The binder covers a surface of the target where a loop rich in proline and phenylalanine lies between a lysine-bearing loop and the start of a helix. The target is a pyridoxamine 5'-phosphate oxidase N-terminal domain-containing protein from Bacillales.

Target sequence: MKTDTNALSPAVIDQLQGEKLMFAVTANEDNEIYSTAISWLAAVNDHLIRFAISPKSPLIRNISQRPKMQILFAIPEHTLAITGTARVQSDPIPDMPFPMLCVELAINRVDDIMFYGGVVTSEPKYMKTYAADLSKKLDTAIYTALRKPE

Starting minibinder, 92 residues: SNMTKEEALAELKRLEKEAQAAFNKKEAEEEKREEPEEDDQGKGENSLTRIFIGYLSAAVQAESLAEKGELNAEFDEKLQAAKDSIARLKAQ

The binder meets this surface with two helices and the loop between them. Each variant is compared with the parent sequence, meaning the best design at that point. All structures and effects on binding are computed, not measured, and may be mistaken.

## Position 56

Would changing leucine 56 to glutamine hurt the binder's grip on the target? Yes, predicted binding is far weaker. In the binder's second helix, Leu56 rests against target Pro97, Phe98 and Leu134. With glutamine, no reliable bound arrangement emerges, perhaps because a polar amide suits this greasy patch poorly.

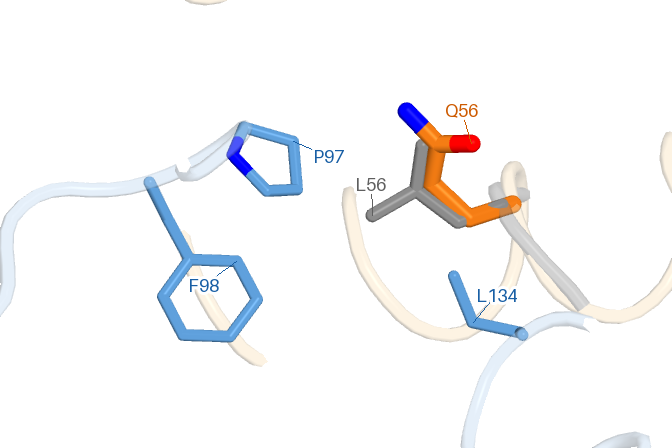
Leucine 56 to glutamine beside target Pro97, Phe98 and Leu134, with the old side chain gray, the new one orange and target residues blue. Each close-up shows one of several predicted models, with close polar atoms joined by dashes; the text follows the consensus of the predictions, so the two can differ.

## Position 53

Does isoleucine 53 to tyrosine strengthen binding? No, modelled binding gets weaker. Ile53, on the binder's second helix, touches target Phe98 and Tyr130. The variant cannot be placed with confidence, and the larger ring may simply lack room there.

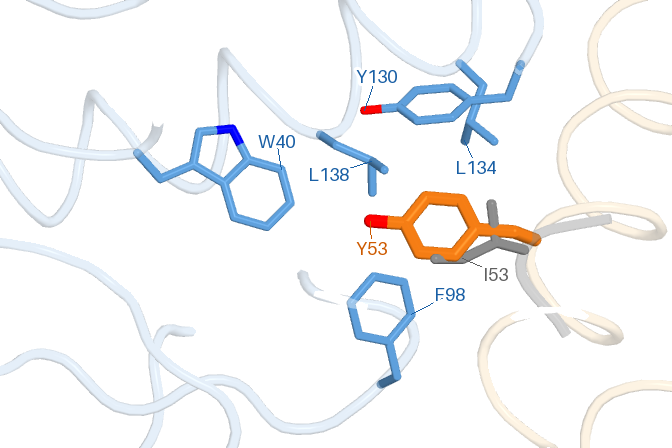
Isoleucine 53 to tyrosine, with target Phe98, Tyr130 and Leu134.

## Position 40

How does aspartate 40 to glutamate compare with the parent sequence in affinity? It is predicted to match closely and is not kept. Asp40 in the binder's loop only grazes target Tyr34, Lys56, Ser57 and Pro58. The longer glutamate settles against that proline, to no evident benefit.

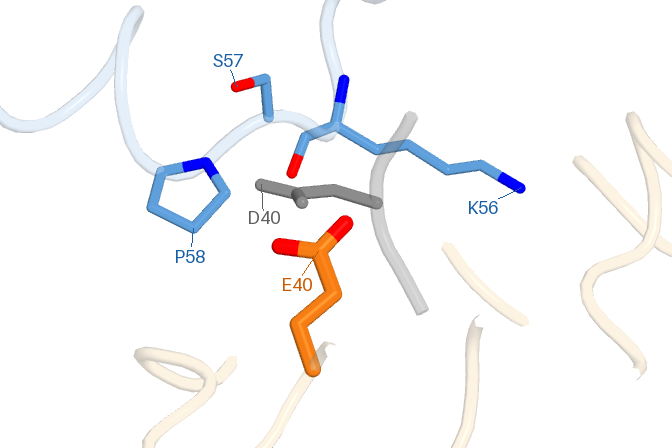
Aspartate 40 to glutamate, with target Lys56, Ser57 and Pro58.

## Positions 37 and 41

Are glutamate 37 to tyrosine and glutamine 41 to asparagine harmful or helpful to the complex? Helpful, by prediction, and both loop mutations enter the parent sequence. Binder Glu37 has no stable partner, whereas tyrosine lies against target Arg61, a common pairing for aromatic rings. Binder Asn41 gives up glutamine's hydrogen bond to target Tyr34 and contact with target Ser57. The two effects cannot be separated here.

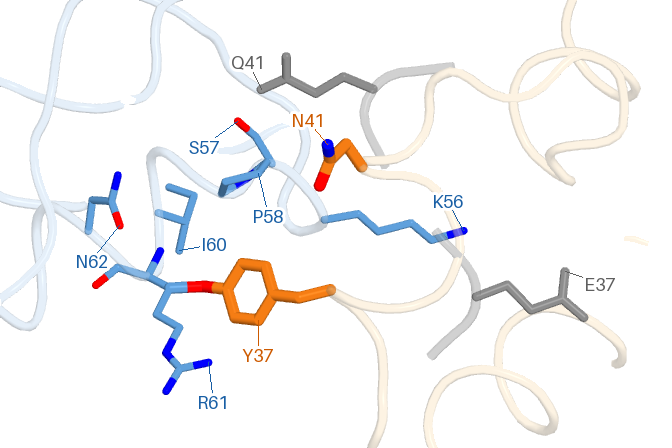
Glutamate 37 to tyrosine and glutamine 41 to asparagine, with target Ser57, Pro58 and Arg61.

## Position 57

Would serine 57 to aspartate loosen the binder's hold? No, binding is expected to stay level, and serine remains. At this second-helix position, either residue touches target Tyr130 and hydrogen bonds to the backbone of target Ala131. Binder Ile53 loses its contact with that tyrosine at no apparent cost.

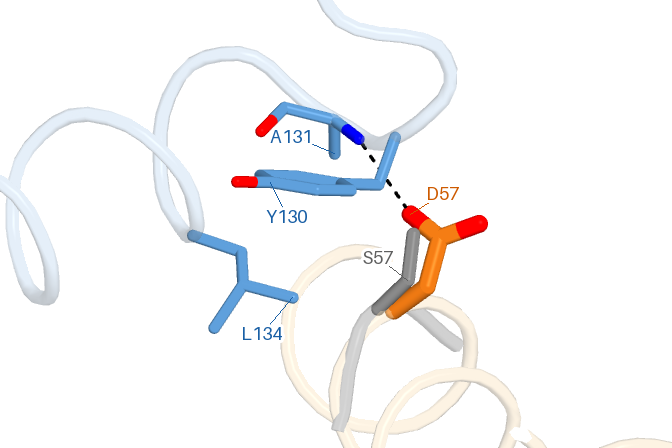
Serine 57 to aspartate, with target Tyr130 and Ala131.

## Positions 30 and 57

Do glutamate 30 to leucine and serine 57 to alanine tighten binding? No, computed binding is much weaker, with no dependable placement. Leucine cannot make the salt bridge from the binder's first helix to target Lys56, and alanine lacks a hydroxyl to offer the backbone of target Ala131. Either loss could matter.

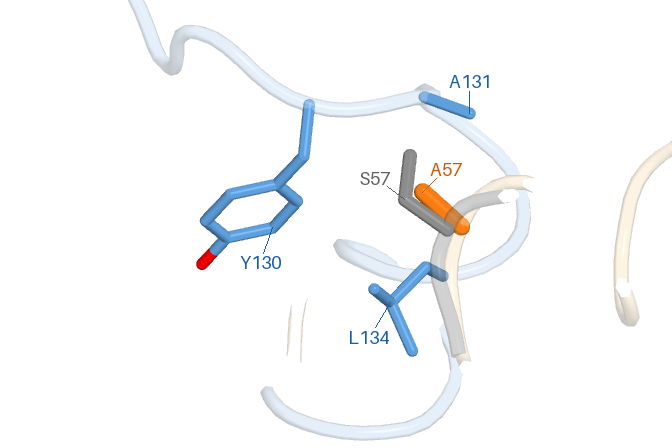
Serine 57 to alanine, with target Tyr130 and Ala131.

## Positions 10 and 37

How does alanine 10 to glutamate, with tyrosine 37 to glutamate, measure up to the parent sequence? Its predicted affinity falls short. Position 10, in the binder's first helix, makes no lasting contact either way, while the loop loses its ring against target Arg61. This suggests the tyrosine is useful, though an indirect effect from position 10 remains possible.

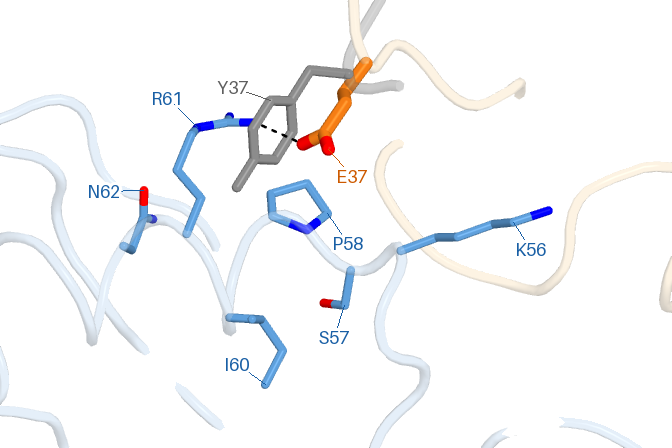
Tyrosine 37 to glutamate, with target Pro58 and Arg61.

## Positions 27, 53 and 57

Do glutamate 27 to aspartate, isoleucine 53 to asparagine and serine 57 to alanine harm or help the complex? They are predicted to harm it greatly, leaving its arrangement uncertain. The mutations shorten a first-helix acid that pairs with target Lys56, put a polar group beside target Phe98 and remove the hydroxyl near target Ala131. No one of them can be singled out.

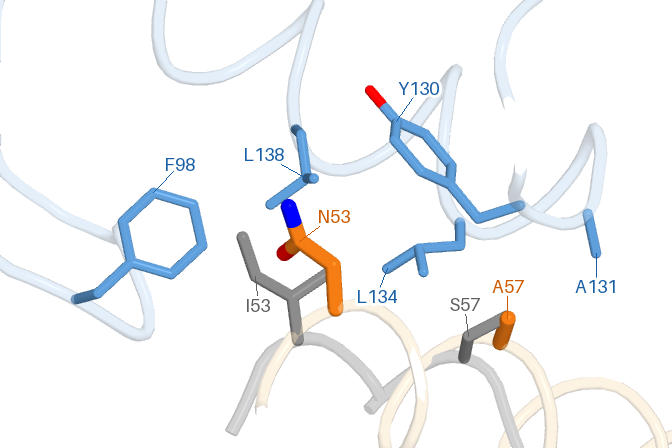
Isoleucine 53 to asparagine and serine 57 to alanine, with target Phe98, Tyr130 and Ala131.

## Position 47

Would serine 47 to aspartate weaken the binder's grip? No, modelled binding holds steady, and the mutation is left behind. Ser47 in the binder's loop has no regular partner, while aspartate forms a salt bridge with target Lys56. Binder Glu27 and Glu30 already pair with that lysine, so another acid may add little.

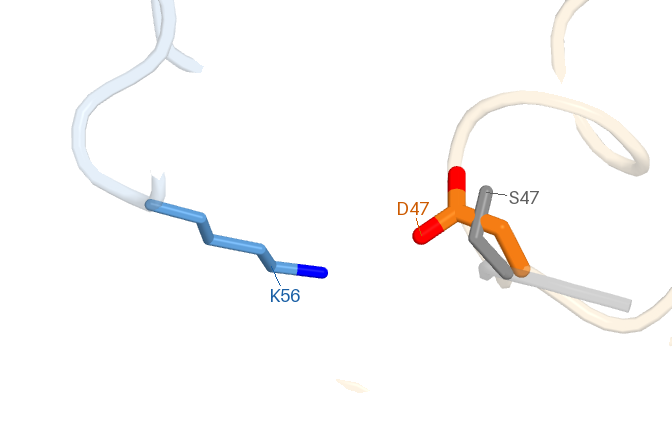
Serine 47 to aspartate, with target Lys56.

## Position 27

Does glutamate 27 to alanine strengthen binding? No, predicted binding stays about the same, and glutamate is retained. The binder's first helix loses a salt bridge to target Lys56. That bridge seems dispensable, possibly because binder Glu30 can still pair with the lysine.

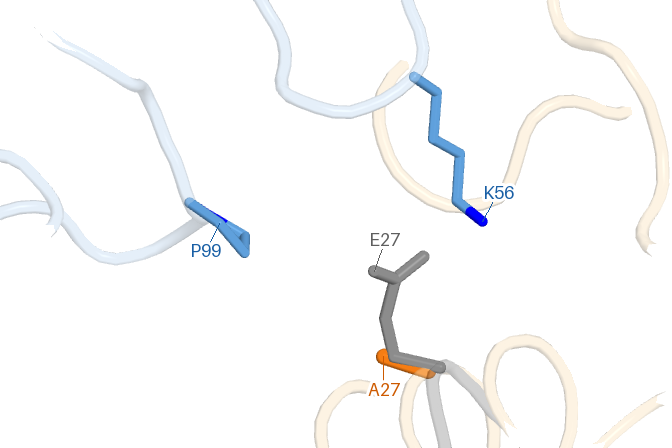
Glutamate 27 to alanine, with target Lys56 and Pro99.

## Positions 20, 37 and 56

How does a variant with glutamine 20 to serine, tyrosine 37 to histidine and leucine 56 to tyrosine compare? Its computed affinity falls far below the parent sequence's, and no trustworthy complex appears. Serine may be too short for the first helix's hydrogen bond to the backbone of target Pro97. Histidine offers target Arg61 a smaller ring, and tyrosine may crowd the patch around target Phe98.

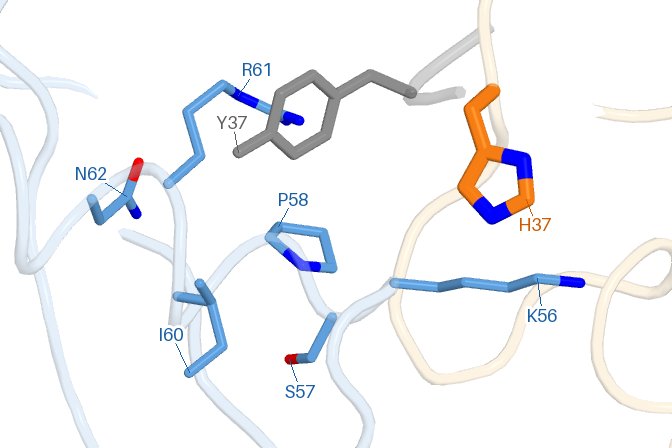
Tyrosine 37 to histidine, with target Pro58 and Arg61.

## Positions 49, 52 and 56

Are threonine 49 to valine, phenylalanine 52 to methionine and leucine 56 to arginine harmful or helpful? Harmful, as modelled. On the binder's second helix, Val49 still meets target Phe98, but Met52 and Arg56 both lose it. The methionine only brushes target Pro97, while the arginine keeps target Pro97 and Leu134. Binder Val60 also leaves that leucine. New contacts from binder loop residues 38 to 40 apparently cannot offset the thinner hydrophobic packing.

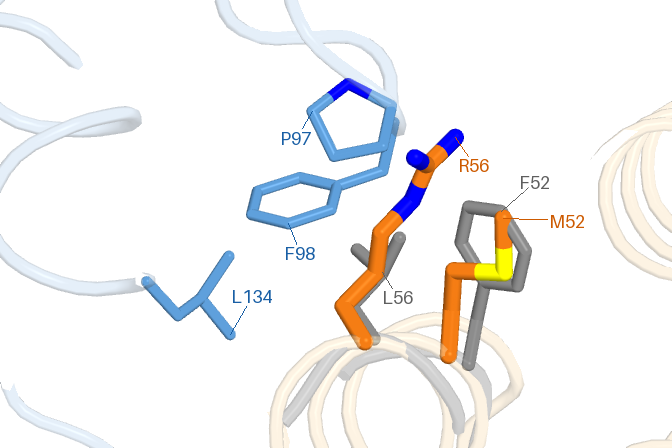
Leucine 56 to arginine and phenylalanine 52 to methionine, with target Pro97, Phe98 and Leu134.

## Position 42

Would glycine 42 to phenylalanine hurt the binder's grip? No, predicted binding improves greatly, and this becomes the parent sequence. The glycine in the binder's loop has no lasting contact, but the ring nestles against target Ser54, Phe98 and Met100, probably extending the buried hydrophobic patch. Binder Glu38 also gains contact with target Pro58 and a salt bridge to target Arg61, and binder Asp39 hydrogen bonds to target Lys56, backbone to backbone. Binder Val60 slips off target Leu134.

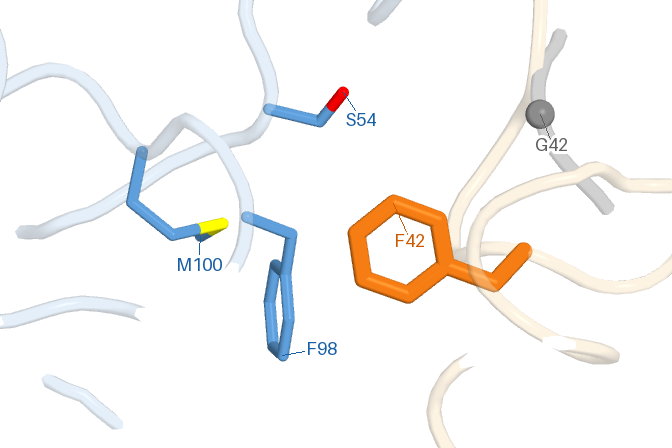
Glycine 42 to phenylalanine, with target Ser54, Phe98 and Met100.

## Position 49

Does threonine 49 to leucine make binding stronger? No, it is computed to weaken. Both side chains reach target Phe98 from the second helix, but with leucine, binder Phe42 loses target Phe98 and Met100. The bulkier residue seems to displace that ring, a cost not repaid when binder Val60 regains target Leu134.

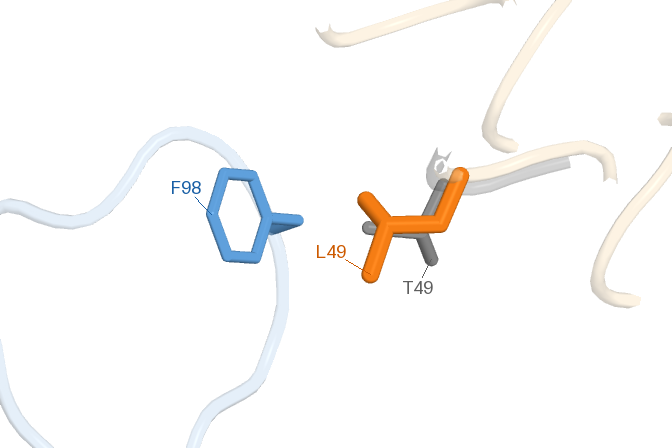
Threonine 49 to leucine, with target Phe98.

## Positions 42 and 53

How does phenylalanine 42 to glutamine, with isoleucine 53 to asparagine, fare against the parent sequence? It trails far behind in predicted affinity and finds no convincing position. Two hydrophobic neighbours of target Phe98 become amides, which are probably costly to bury against its ring.

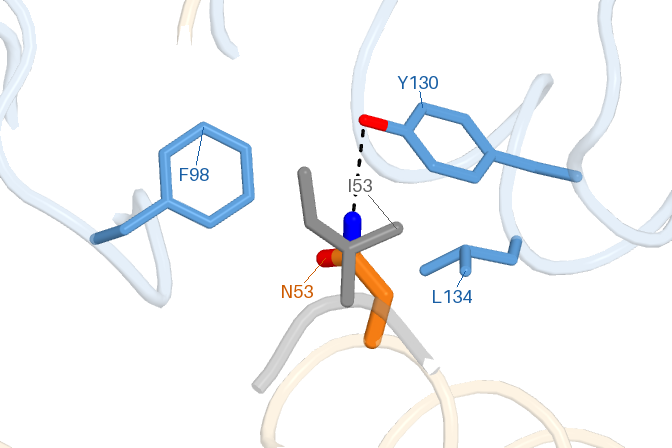
Isoleucine 53 to asparagine, with target Phe98 and Tyr130.

## Positions 42, 49 and 64

Is it harmful or helpful to change phenylalanine 42, threonine 49 and serine 64 all to tyrosine? Very harmful, by prediction, and the binder shifts. Binder Tyr42 keeps target Ser54 but trades target Phe98 and Met100 for Lys56 and Ser57. Binder Tyr49 spreads across target Lys56, Phe98 and Pro99, while position 64 still only skims target Asp133. Despite gains elsewhere, the binder's loop loses its contact with target Pro58 and backbone bond to target Lys56. Crowding between the rings is one plausible cause.

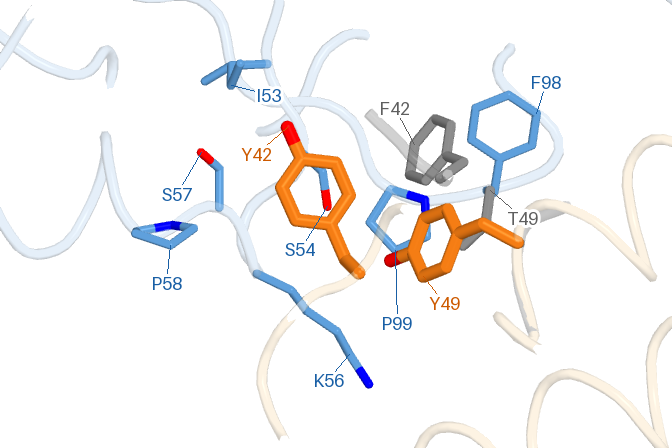
Phenylalanine 42 to tyrosine and threonine 49 to tyrosine, with target Ser54, Lys56, Phe98 and Pro99.

## Positions 56 and 63

Would leucine 56 to methionine and glutamate 63 to proline loosen the binder's hold? Yes, modelled binding drops sharply, with no well-defined complex. Methionine may fit target Pro97, Phe98 and Leu134 less snugly. Binder Glu63 has no steady partner on the target, but proline could disrupt the second helix.

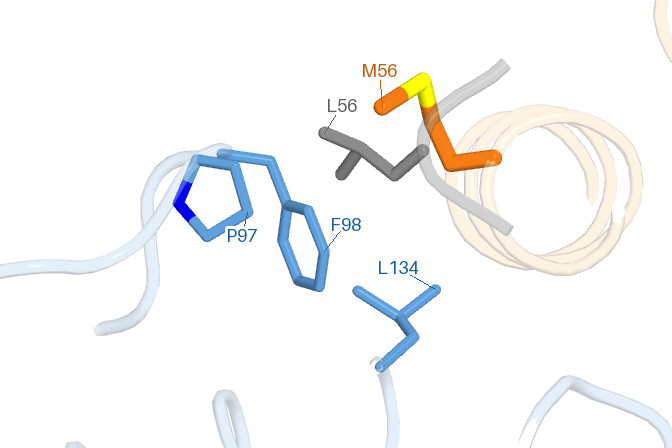
Leucine 56 to methionine, with target Pro97, Phe98 and Leu134.

## Positions 30, 57 and 60

Do glutamate 30 to aspartate, serine 57 to aspartate and valine 60 to tyrosine strengthen binding? Yes, predicted binding is stronger, and all three are kept. On the binder's second helix, Val60 touches only target Asp133, whereas tyrosine also reaches target Leu134 and Lys137. The aspartates preserve the links to target Lys56, Tyr130 and Ala131, although binder Ile53 and Gln61 lose the latter two, respectively. The ring's wider reach is a plausible contributor, but no variant tests it alone.

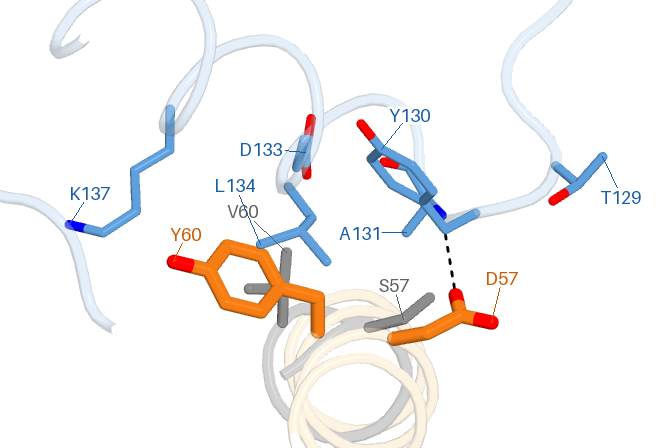
Serine 57 to aspartate and valine 60 to tyrosine, with target Tyr130, Ala131, Asp133, Leu134 and Lys137.

## What this target wants

That last variant is the best overall and is predicted to bind far better than the starting design. It carries Asp30, Tyr37, Asn41, Phe42, Asp57 and Tyr60.

Final sequence: SNMTKEEALAELKRLEKEAQAAFNKKEAEDEKREEPYEDDNFKGENSLTRIFIGYLDAAYQAESLAEKGELNAEFDEKLQAAKDSIARLKAQ

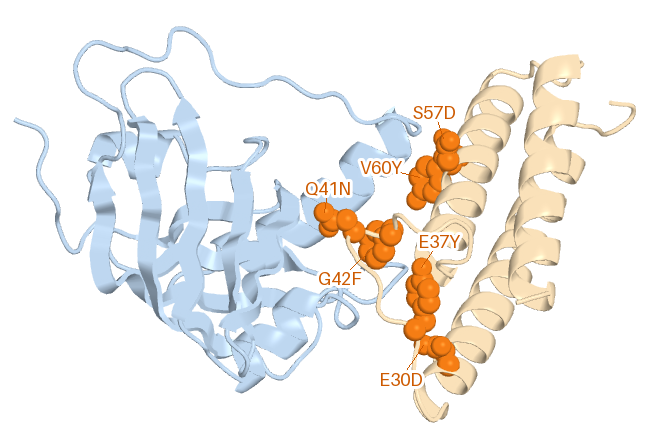
The whole final complex, with the target pale blue, the binder pale orange and side chains that differ from the start as orange spheres.

The predictions favor a close, largely hydrophobic collar around target Phe98, built from binder Phe23, Phe42, Phe52, Ile53 and Leu56, with a small residue such as threonine at 49. Phenylalanine at 42 is the clearest single gain. Tyrosines at binder positions 37 and 60 belong to favored combinations, though Tyr37 has no steady contact in the final complex.

Around this core, the favored design has polar side chains. Binder Gln20 and Asp57 hydrogen bond to the target's backbone, and serine does about as well at 57. Binder Asp40 and Asn41 hydrogen bond to target Thr36, and acids pair with target Lys56 and Arg61, though an extra acid near that lysine brings no predicted gain.

The predictions argue against polar or oversized replacements at binder positions 53 and 56 and against added bulk at 49. On the less direct evidence of combined mutations, they also favor keeping phenylalanine at 42 and keeping proline out of the second helix.